# Editing a nanobody against a Propionibacteriaceae FAD-dependent oxidoreductase

The starting design is a 113-residue nanobody that sits across helices and strands of an FAD-dependent oxidoreductase from Propionibacteriaceae, or possibly one domain of it. However plausible, all structures and binding effects here are computed, not measured.

Target sequence: MTSKHFEAIIIGGGQAGLATAYYLLRAGVDTLVLDDQEDAGGAWRHVWPSMTLFSTAEFSSLPGKPMPAYEGFPPSDHVIDYLADYEQRYRIPVERPVHVDRVERVDGGYRLHAGDRSWTAPHVVAATGT

Starting nanobody: DVQLVESGGGLVQPGGSLRLSCAASESIFEFSVMAWYRQGPGEQRELVAVIITEELKVYADSVKGRFTISRDNAKNMVYLLMSNLRPEDTAVYYCNRLLAGPWGQGTQVTVSS

The predicted pose of the binder on its target:
């Protein structure tokens, strides 16, 4: 069984994970995002449908791509669509669903495990949670 | 929840230097992306510096060449070394994980002649 190797692996495909991937990819770092959700949107897939941001779309943007305009406070669907578009715009490599269940230190970096799959990288970023 | 306590602020003349510190109440994961933000009077909080690794750091254009972010994971510390300070750098400075809340009290930096 062969592990895939990347220069950096980000655990979590929410806002922080995607922002981190943006910066790493701009720096020319071979980067993979591993996300345990079925689709884009991170934590916003698990909020109530009536839940909205407490800031306008103008002020809720990730680096490089503004959130599309919305009158008032954006609902979760708007945020989910934005995050999905962000992944496509910057060609962020994301594997999902992947639940990393173990990170082991190995020579020259780390090995990440998700069941019988594994990946290696010298740099690992934890971008889970809000 | 990790609590983050900022310190090292103060009153300084233009051209001066300060080193801000951010102490975490619990272990900062060596894998966490950390950032410094600032909020001037009547301003929105803005990103100042991001540290992804010691080799990969990102700065706001307004502070490039003057500010340096660093971290010491063994001590659960993040630092912001500020040089050649300008009145425009006057703000409350906050440390946090990238795009996270809640915020600490911050540390006030005032640059005034």
């Amino acid at each position: 069984m062969t592990s895939k190797h990347f220069e950096a692996i980000i655990i979590g495909g929410g806002q922080a994970g995607l922002a981190t991937a943006y910066y790493l990819l701009r720096a020319g770092v071979d980067t993979l995002v591993l996300d345990d959700q079925e689709d884009a949107g991170g934590a916003w897939r698990h909020v109530w449908p009536s839940m909205t941001l407490f800031s306008t779309a103008e002020f809720s943007s990730l680096p490089g791509k503004p959130m599309p305009a919305y009158e008032g406070f954006p609902p979760s669907d708007h945020v989910i669509d934005y995050l999905a578009d962000y992944e496509q715009r910057y060609r962020i490599p994301v594997e999902r669903p992947v639940h990393v269940d173990r990170v082991e230190r190995v020579d020259g970096g780390y090995r990440l495990h998700a069941g019988d799959r594994s990946w290696t990288a010298p740099h690992v970023v934890a971008a889970t949670g809000t | 929840d990790v609590q983050l306590v900022e310190s090292g602020g103060g009153l300084v003349q233009p051209g001066g230097s300060l080193r801000l510190s951010c102490a975490a109440s619990e272990s900062i994961f060596e894998f966490s992306v950390m950032a410094w933000y600032r909020q001037g009077p009547g301003e929105q909080r803005e990103l100042v510096a991001v540290i992804i690794t010691e080799e990969l750091k990102v700065y706001a254009d307004s502070v490039k060449g003057r500010f340096t972010i660093s971290r010491d994971n063994a001590k659960n510390m993040v630092y912001l070394l500020m040089s050649n300070l300008r009145p425009e750098d006057t703000a409350v400075y906050y440390c946090n994980r990238l795009l996270a809340g809640p915020w600490g009290q911050g540390t006030q930096v005032t640059v005034s002649s």

Numbering is sequential along each chain and follows no antibody scheme. In CDR1, Phe31 lies against target strand residues Tyr110, Val124, Val125 and Ala126, with a backbone-to-backbone hydrogen bond to the last. Binder Glu30 hydrogen-bonds to target Tyr110. In CDR2, Ile52, Leu56 and Val58 cover a helical target patch around Thr20, Tyr23 and Leu24, while Leu99 of CDR3 reaches target Gln15.

Each variant is made from, and compared with, the best design so far, called the parent sequence.

## Phe31Leu and Leu99Gly

Phe31Leu with Leu99Gly is predicted to impair binding severely. The variant cannot be placed reliably, so its contacts are unknown. Losing the ring against the target strands, the side chain against target Gln15, or both could be responsible.

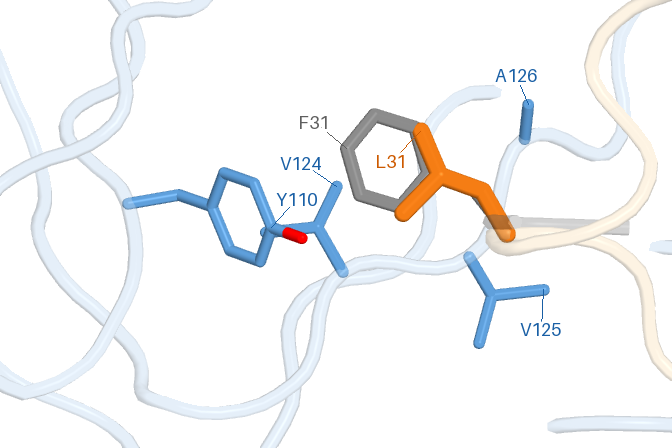
Phe31Leu, with the old side chain gray, the new one orange, and target Tyr110, Val124, Val125 and Ala126 blue. These views use one predicted model apiece and draw its polar contacts as dashes; only those that persist from model to model count as bonds in the text.

## Ile52Arg and Val58Ile

The Ile52Arg and Val58Ile variant greatly underperforms in silico, and its position is uncertain. In the parent sequence, Ile52 meets target Thr20, Tyr23 and Leu24, and Val58 shares that tyrosine. A long, charged arginine probably suits this largely nonpolar patch poorly, although neither edit is tested alone.

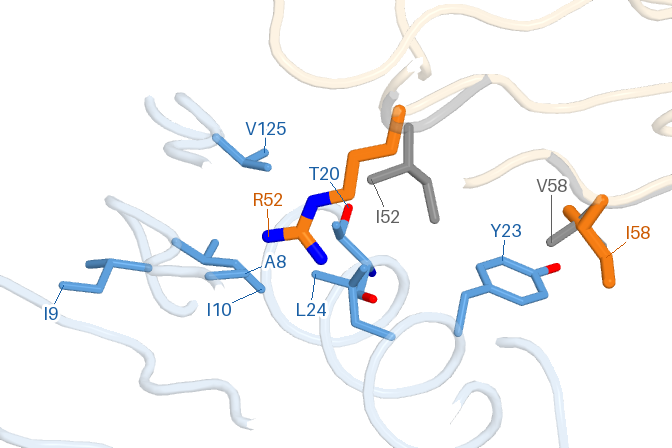
Ile52Arg and Val58Ile, overlaid on the parent pose near target Thr20, Tyr23, Leu24 and Val125.

## Leu99Gln and Gly101Gln

Together, Leu99Gln and Gly101Gln are predicted to improve binding. Where Leu99 reaches only target Gln15, Gln99 also lies against target Ala16, Ala19 and Leu62, and binder Leu98 gains contact with target Ala19. Position 101 makes no lasting contact before or after. Glutamine's longer reach at 99 is a plausible explanation, but the edits are not separated. Both enter the parent sequence.

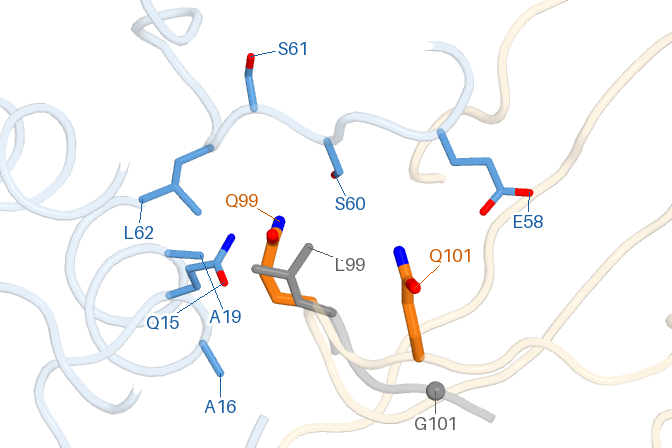
Leu99Gln and Gly101Gln, with target residues including Gln15, Ala16, Ala19 and Leu62.

## Leu98Arg

Leu98Arg is predicted to be strongly deleterious. The leucine rests on target Ala19, whereas arginine yields no dependable complex. The likely difficulty is burying a larger, charged group against a nonpolar helix surface.

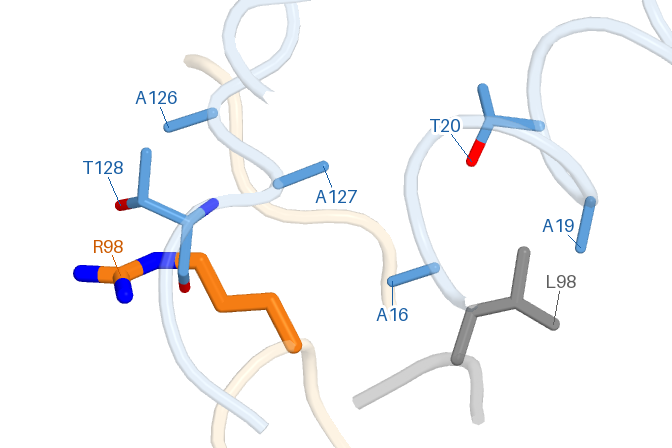
Leu98Arg, overlaid on the parent pose near target Ala16, Ala19 and Thr20.

## Phe31Tyr and Thr53Ser

With Phe31Tyr and Thr53Ser, the nanobody underperforms in silico. Tyr31 keeps target Tyr110 and Ala126 but loses Val124, Val125 and the backbone hydrogen bond. Ser53 only grazes target His123, which threonine rests against. The added hydroxyl may unseat the ring, and the missing methyl may loosen the histidine contact.

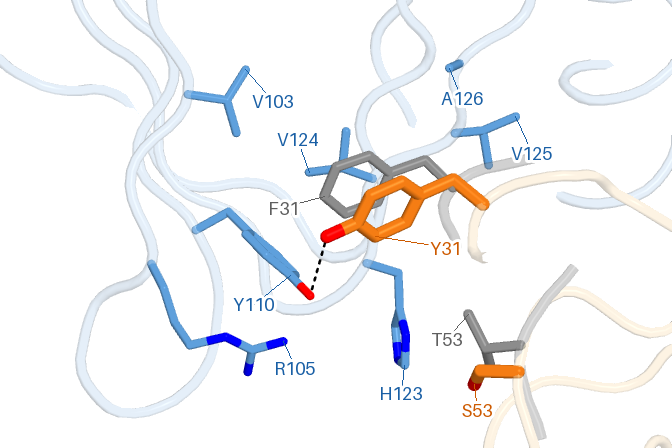
Phe31Tyr and Thr53Ser beside target Tyr110 and His123 through Ala126.

## Ile52Val and Val58Ser

Combining Ile52Val with Val58Ser is predicted to impair binding sharply, and no clear binding mode emerges. Both edits shrink side chains facing the helix, where Ile52 contacts target Thr20 and Leu24 and Val58 contacts target Tyr23. Too little nonpolar cover may remain, but this pair alone cannot show which edit matters.

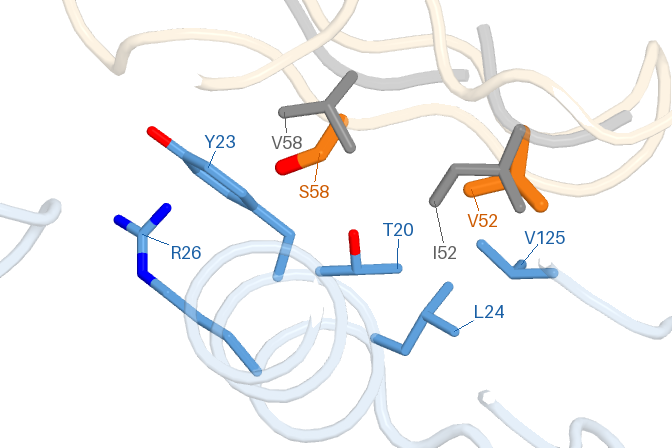
Ile52Val and Val58Ser near target Thr20, Tyr23 and Leu24.

## Phe31Leu and Ser32Asp

Phe31Leu paired with Ser32Asp is predicted to be deleterious. Leu31 retains target Val124, Ala126 and the backbone bond but loses Tyr110 and Val125, suggesting that it cannot span the surface the ring covers. Asp32, like serine, only brushes target Ala126.

Elsewhere, binder Ile52 gains target Val125 and binder Thr53 a hydrogen bond to target His123, while binder Gln99 loses target Gln15.

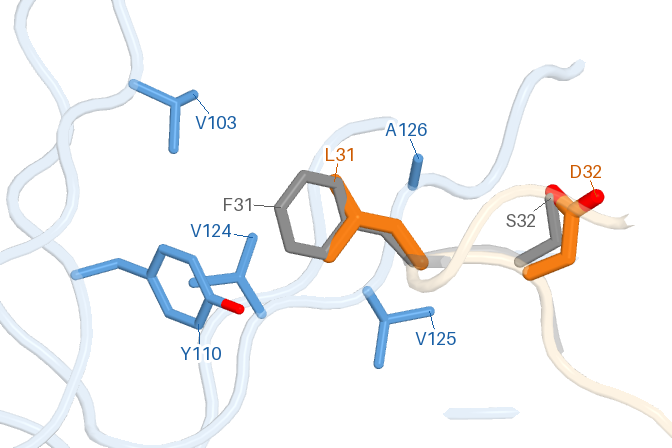
Phe31Leu and Ser32Asp with target Tyr110, Val124, Val125 and Ala126.

## Val33Leu and Ala100Glu

The variant carrying Val33Leu and Ala100Glu underperforms by a wide margin in silico and has no trustworthy placement. In the parent sequence, Val33 touches both target Thr20 and Val125, so leucine may crowd the space between helix and strand. Binder Ala100 has no stable contact, leaving any effect of the new charge unexplained.

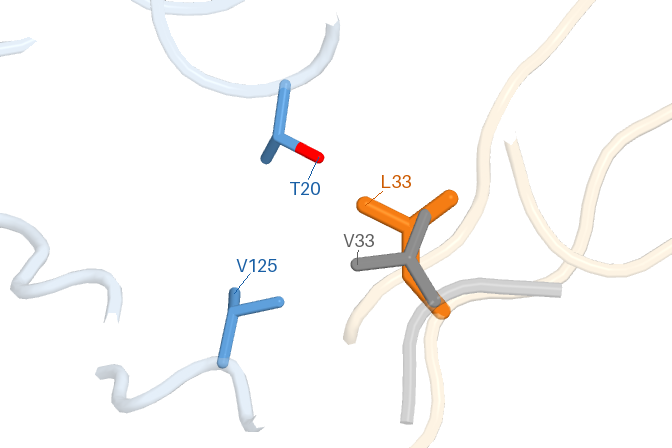
Val33Leu beside target Thr20 and Val125.

## Leu98Asp and Gln101Leu

Leu98Asp plus Gln101Leu is predicted to be highly deleterious, leaving the complex poorly defined. Binder Gln101 has no persistent target contact to lose, while Leu98 covers target Ala19. Taken with the arginine result, this suggests that position 98 tolerates neither charge, though Gln101Leu may contribute.

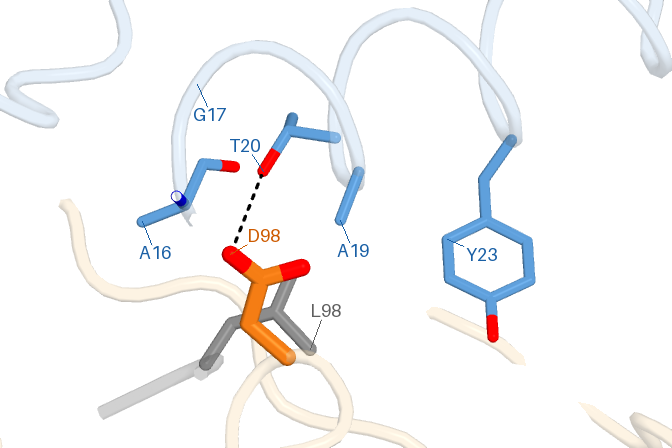
Leu98Asp near target Ala16, Ala19, Thr20 and Tyr23.

## Ile52Leu and Leu98Pro

Ile52Leu and Leu98Pro together are predicted to impair binding greatly. New contacts cannot be assigned. Proline could distort CDR3 beside target Ala19, and leucine's different branching could fit less well against target Thr20 and Leu24.

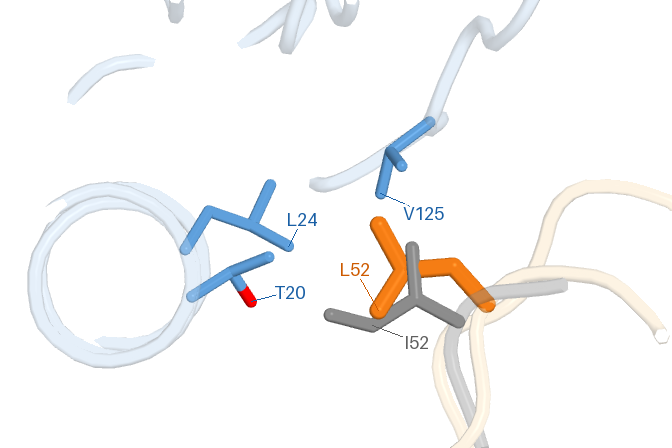
Ile52Leu with target Thr20, Leu24 and Val125.

## Ile52Val

On its own, Ile52Val far outperforms the parent sequence in silico and is carried forward. Isoleucine presses against target Thr20 and Leu24, whereas valine only skims Leu24, His123 and Val125. Hydrogen bonds appear from binder Thr53 to target His123 and from binder Gln99 to the backbone of target Ser61, while binder Val58 leaves target Tyr23. Removing one carbon may let the nanobody settle differently.

This variant differs from the earlier Ile52Val and Val58Ser pair only at 58, which implicates the serine in that loss.

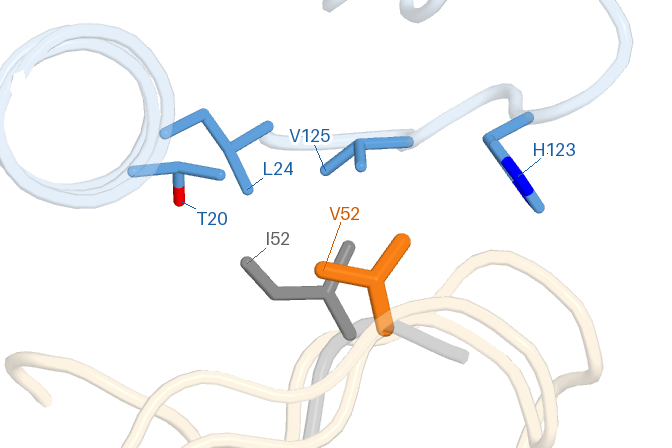
Ile52Val with target Thr20, Leu24, His123 and Val125.

## Phe31Trp and Leu56Trp

Introducing Phe31Trp and Leu56Trp is predicted to be severely deleterious, with no credible docked arrangement. Binder Phe31 already fits among target Val103, Tyr110 and Val124 through Ala126, and binder Leu56 against target Leu24 and His123. One or both sites probably lack room for an indole.

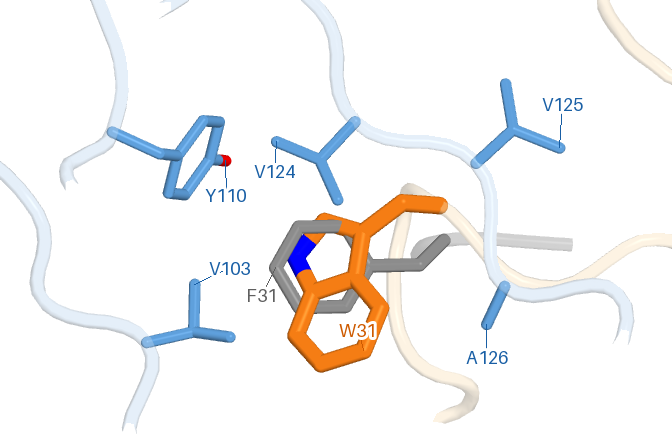
Phe31Trp among target Val103, Tyr110 and Val124 through Ala126.

## Thr53Asp and Glu55Asp

Thr53Asp with Glu55Asp is predicted to be beneficial, and both edits are kept. Like threonine, Asp53 lies against target His123 and hydrogen-bonds to it, while position 55 stays in marginal contact with that histidine. A carboxylate may be a better partner for the imidazole, but the unchanged contacts neither explain the gain nor assign it to one edit.

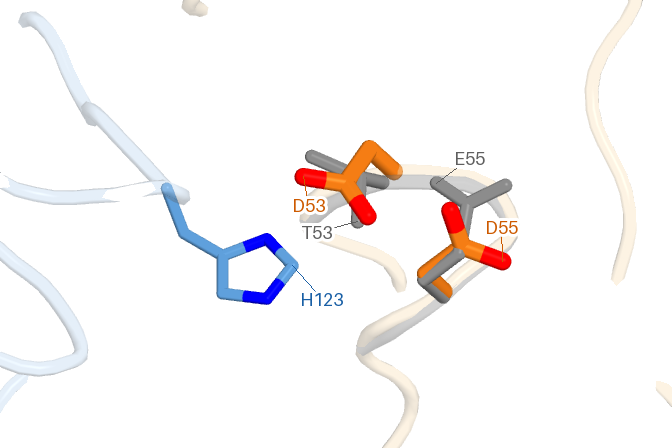
Thr53Asp and Glu55Asp beside target His123.

## Leu56Gln

Leu56Gln underperforms heavily in silico. Leucine bridges target Leu24 and His123, and with glutamine the nanobody's placement becomes unreliable. A polar amide is presumably a poor substitute for hydrocarbon against the target leucine.

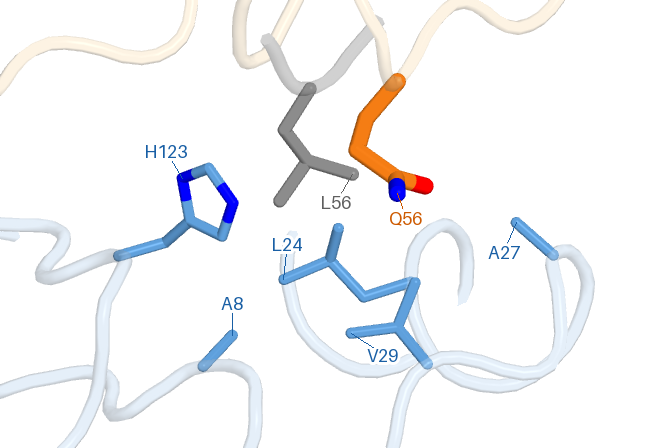
Leu56Gln near target Leu24, Ala27, Val29 and His123.

## Val52Ser and Leu98Trp

Val52Ser alongside Leu98Trp is predicted to impair binding drastically, and no convincing complex results. In the current parent sequence, Val52 sits against target Leu24 and Val125, and Leu98 against target Ala19, Thr20 and Tyr23. Serine may give up nonpolar contact, while tryptophan may overfill the helix site.

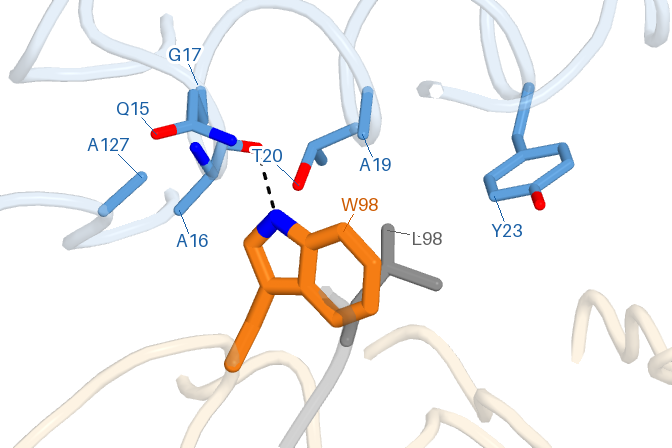
Leu98Trp near target Ala16, Ala19, Thr20 and Tyr23.

## The resulting design and what the target favors

The best design carries Ile52Val, Thr53Asp, Glu55Asp, Leu99Gln and Gly101Gln. It far outperforms the start in silico, and its interface is predicted with confidence.

Final sequence: DVQLVESGGGLVQPGGSLRLSCAASESIFEFSVMAWYRQGPGEQRELVAVIVDEDLKVYADSVKGRFTISRDNAKNMVYLLMSNLRPEDTAVYYCNRLQAQPWGQGTQVTVSS

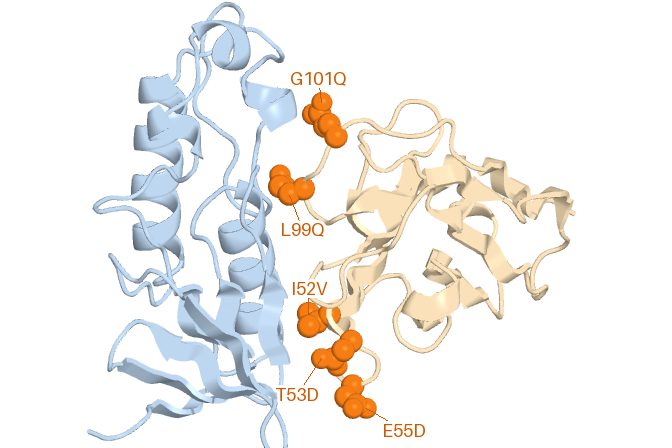
The final complex, with the target pale blue, the binder pale orange and the edited side chains as orange spheres.

On the target strands, the predictions favor phenylalanine at binder position 31, covering Tyr110 and Val124 through Ala126 and keeping its backbone hydrogen bond. Across the helix and neighboring strand, they favor modest aliphatic binder side chains: Val33 on target Val125, Val52 and Leu56 on target Leu24, Val58 on target Ala27, and Leu98 on target Ala19, Thr20 and Tyr23. Polar binder groups fit where they have partners: Glu30 with target Tyr110, Asp53 with target His123, and Gln99 with the backbone of target Ser61.

The predictions argue most directly against arginine at binder position 98, glutamine at 56 and serine at 58. From paired edits, and so less certainly, they also disfavor replacing Phe31, adding bulk at 33, 56 or 98, putting aspartate or proline at 98, and making 52 polar or charged.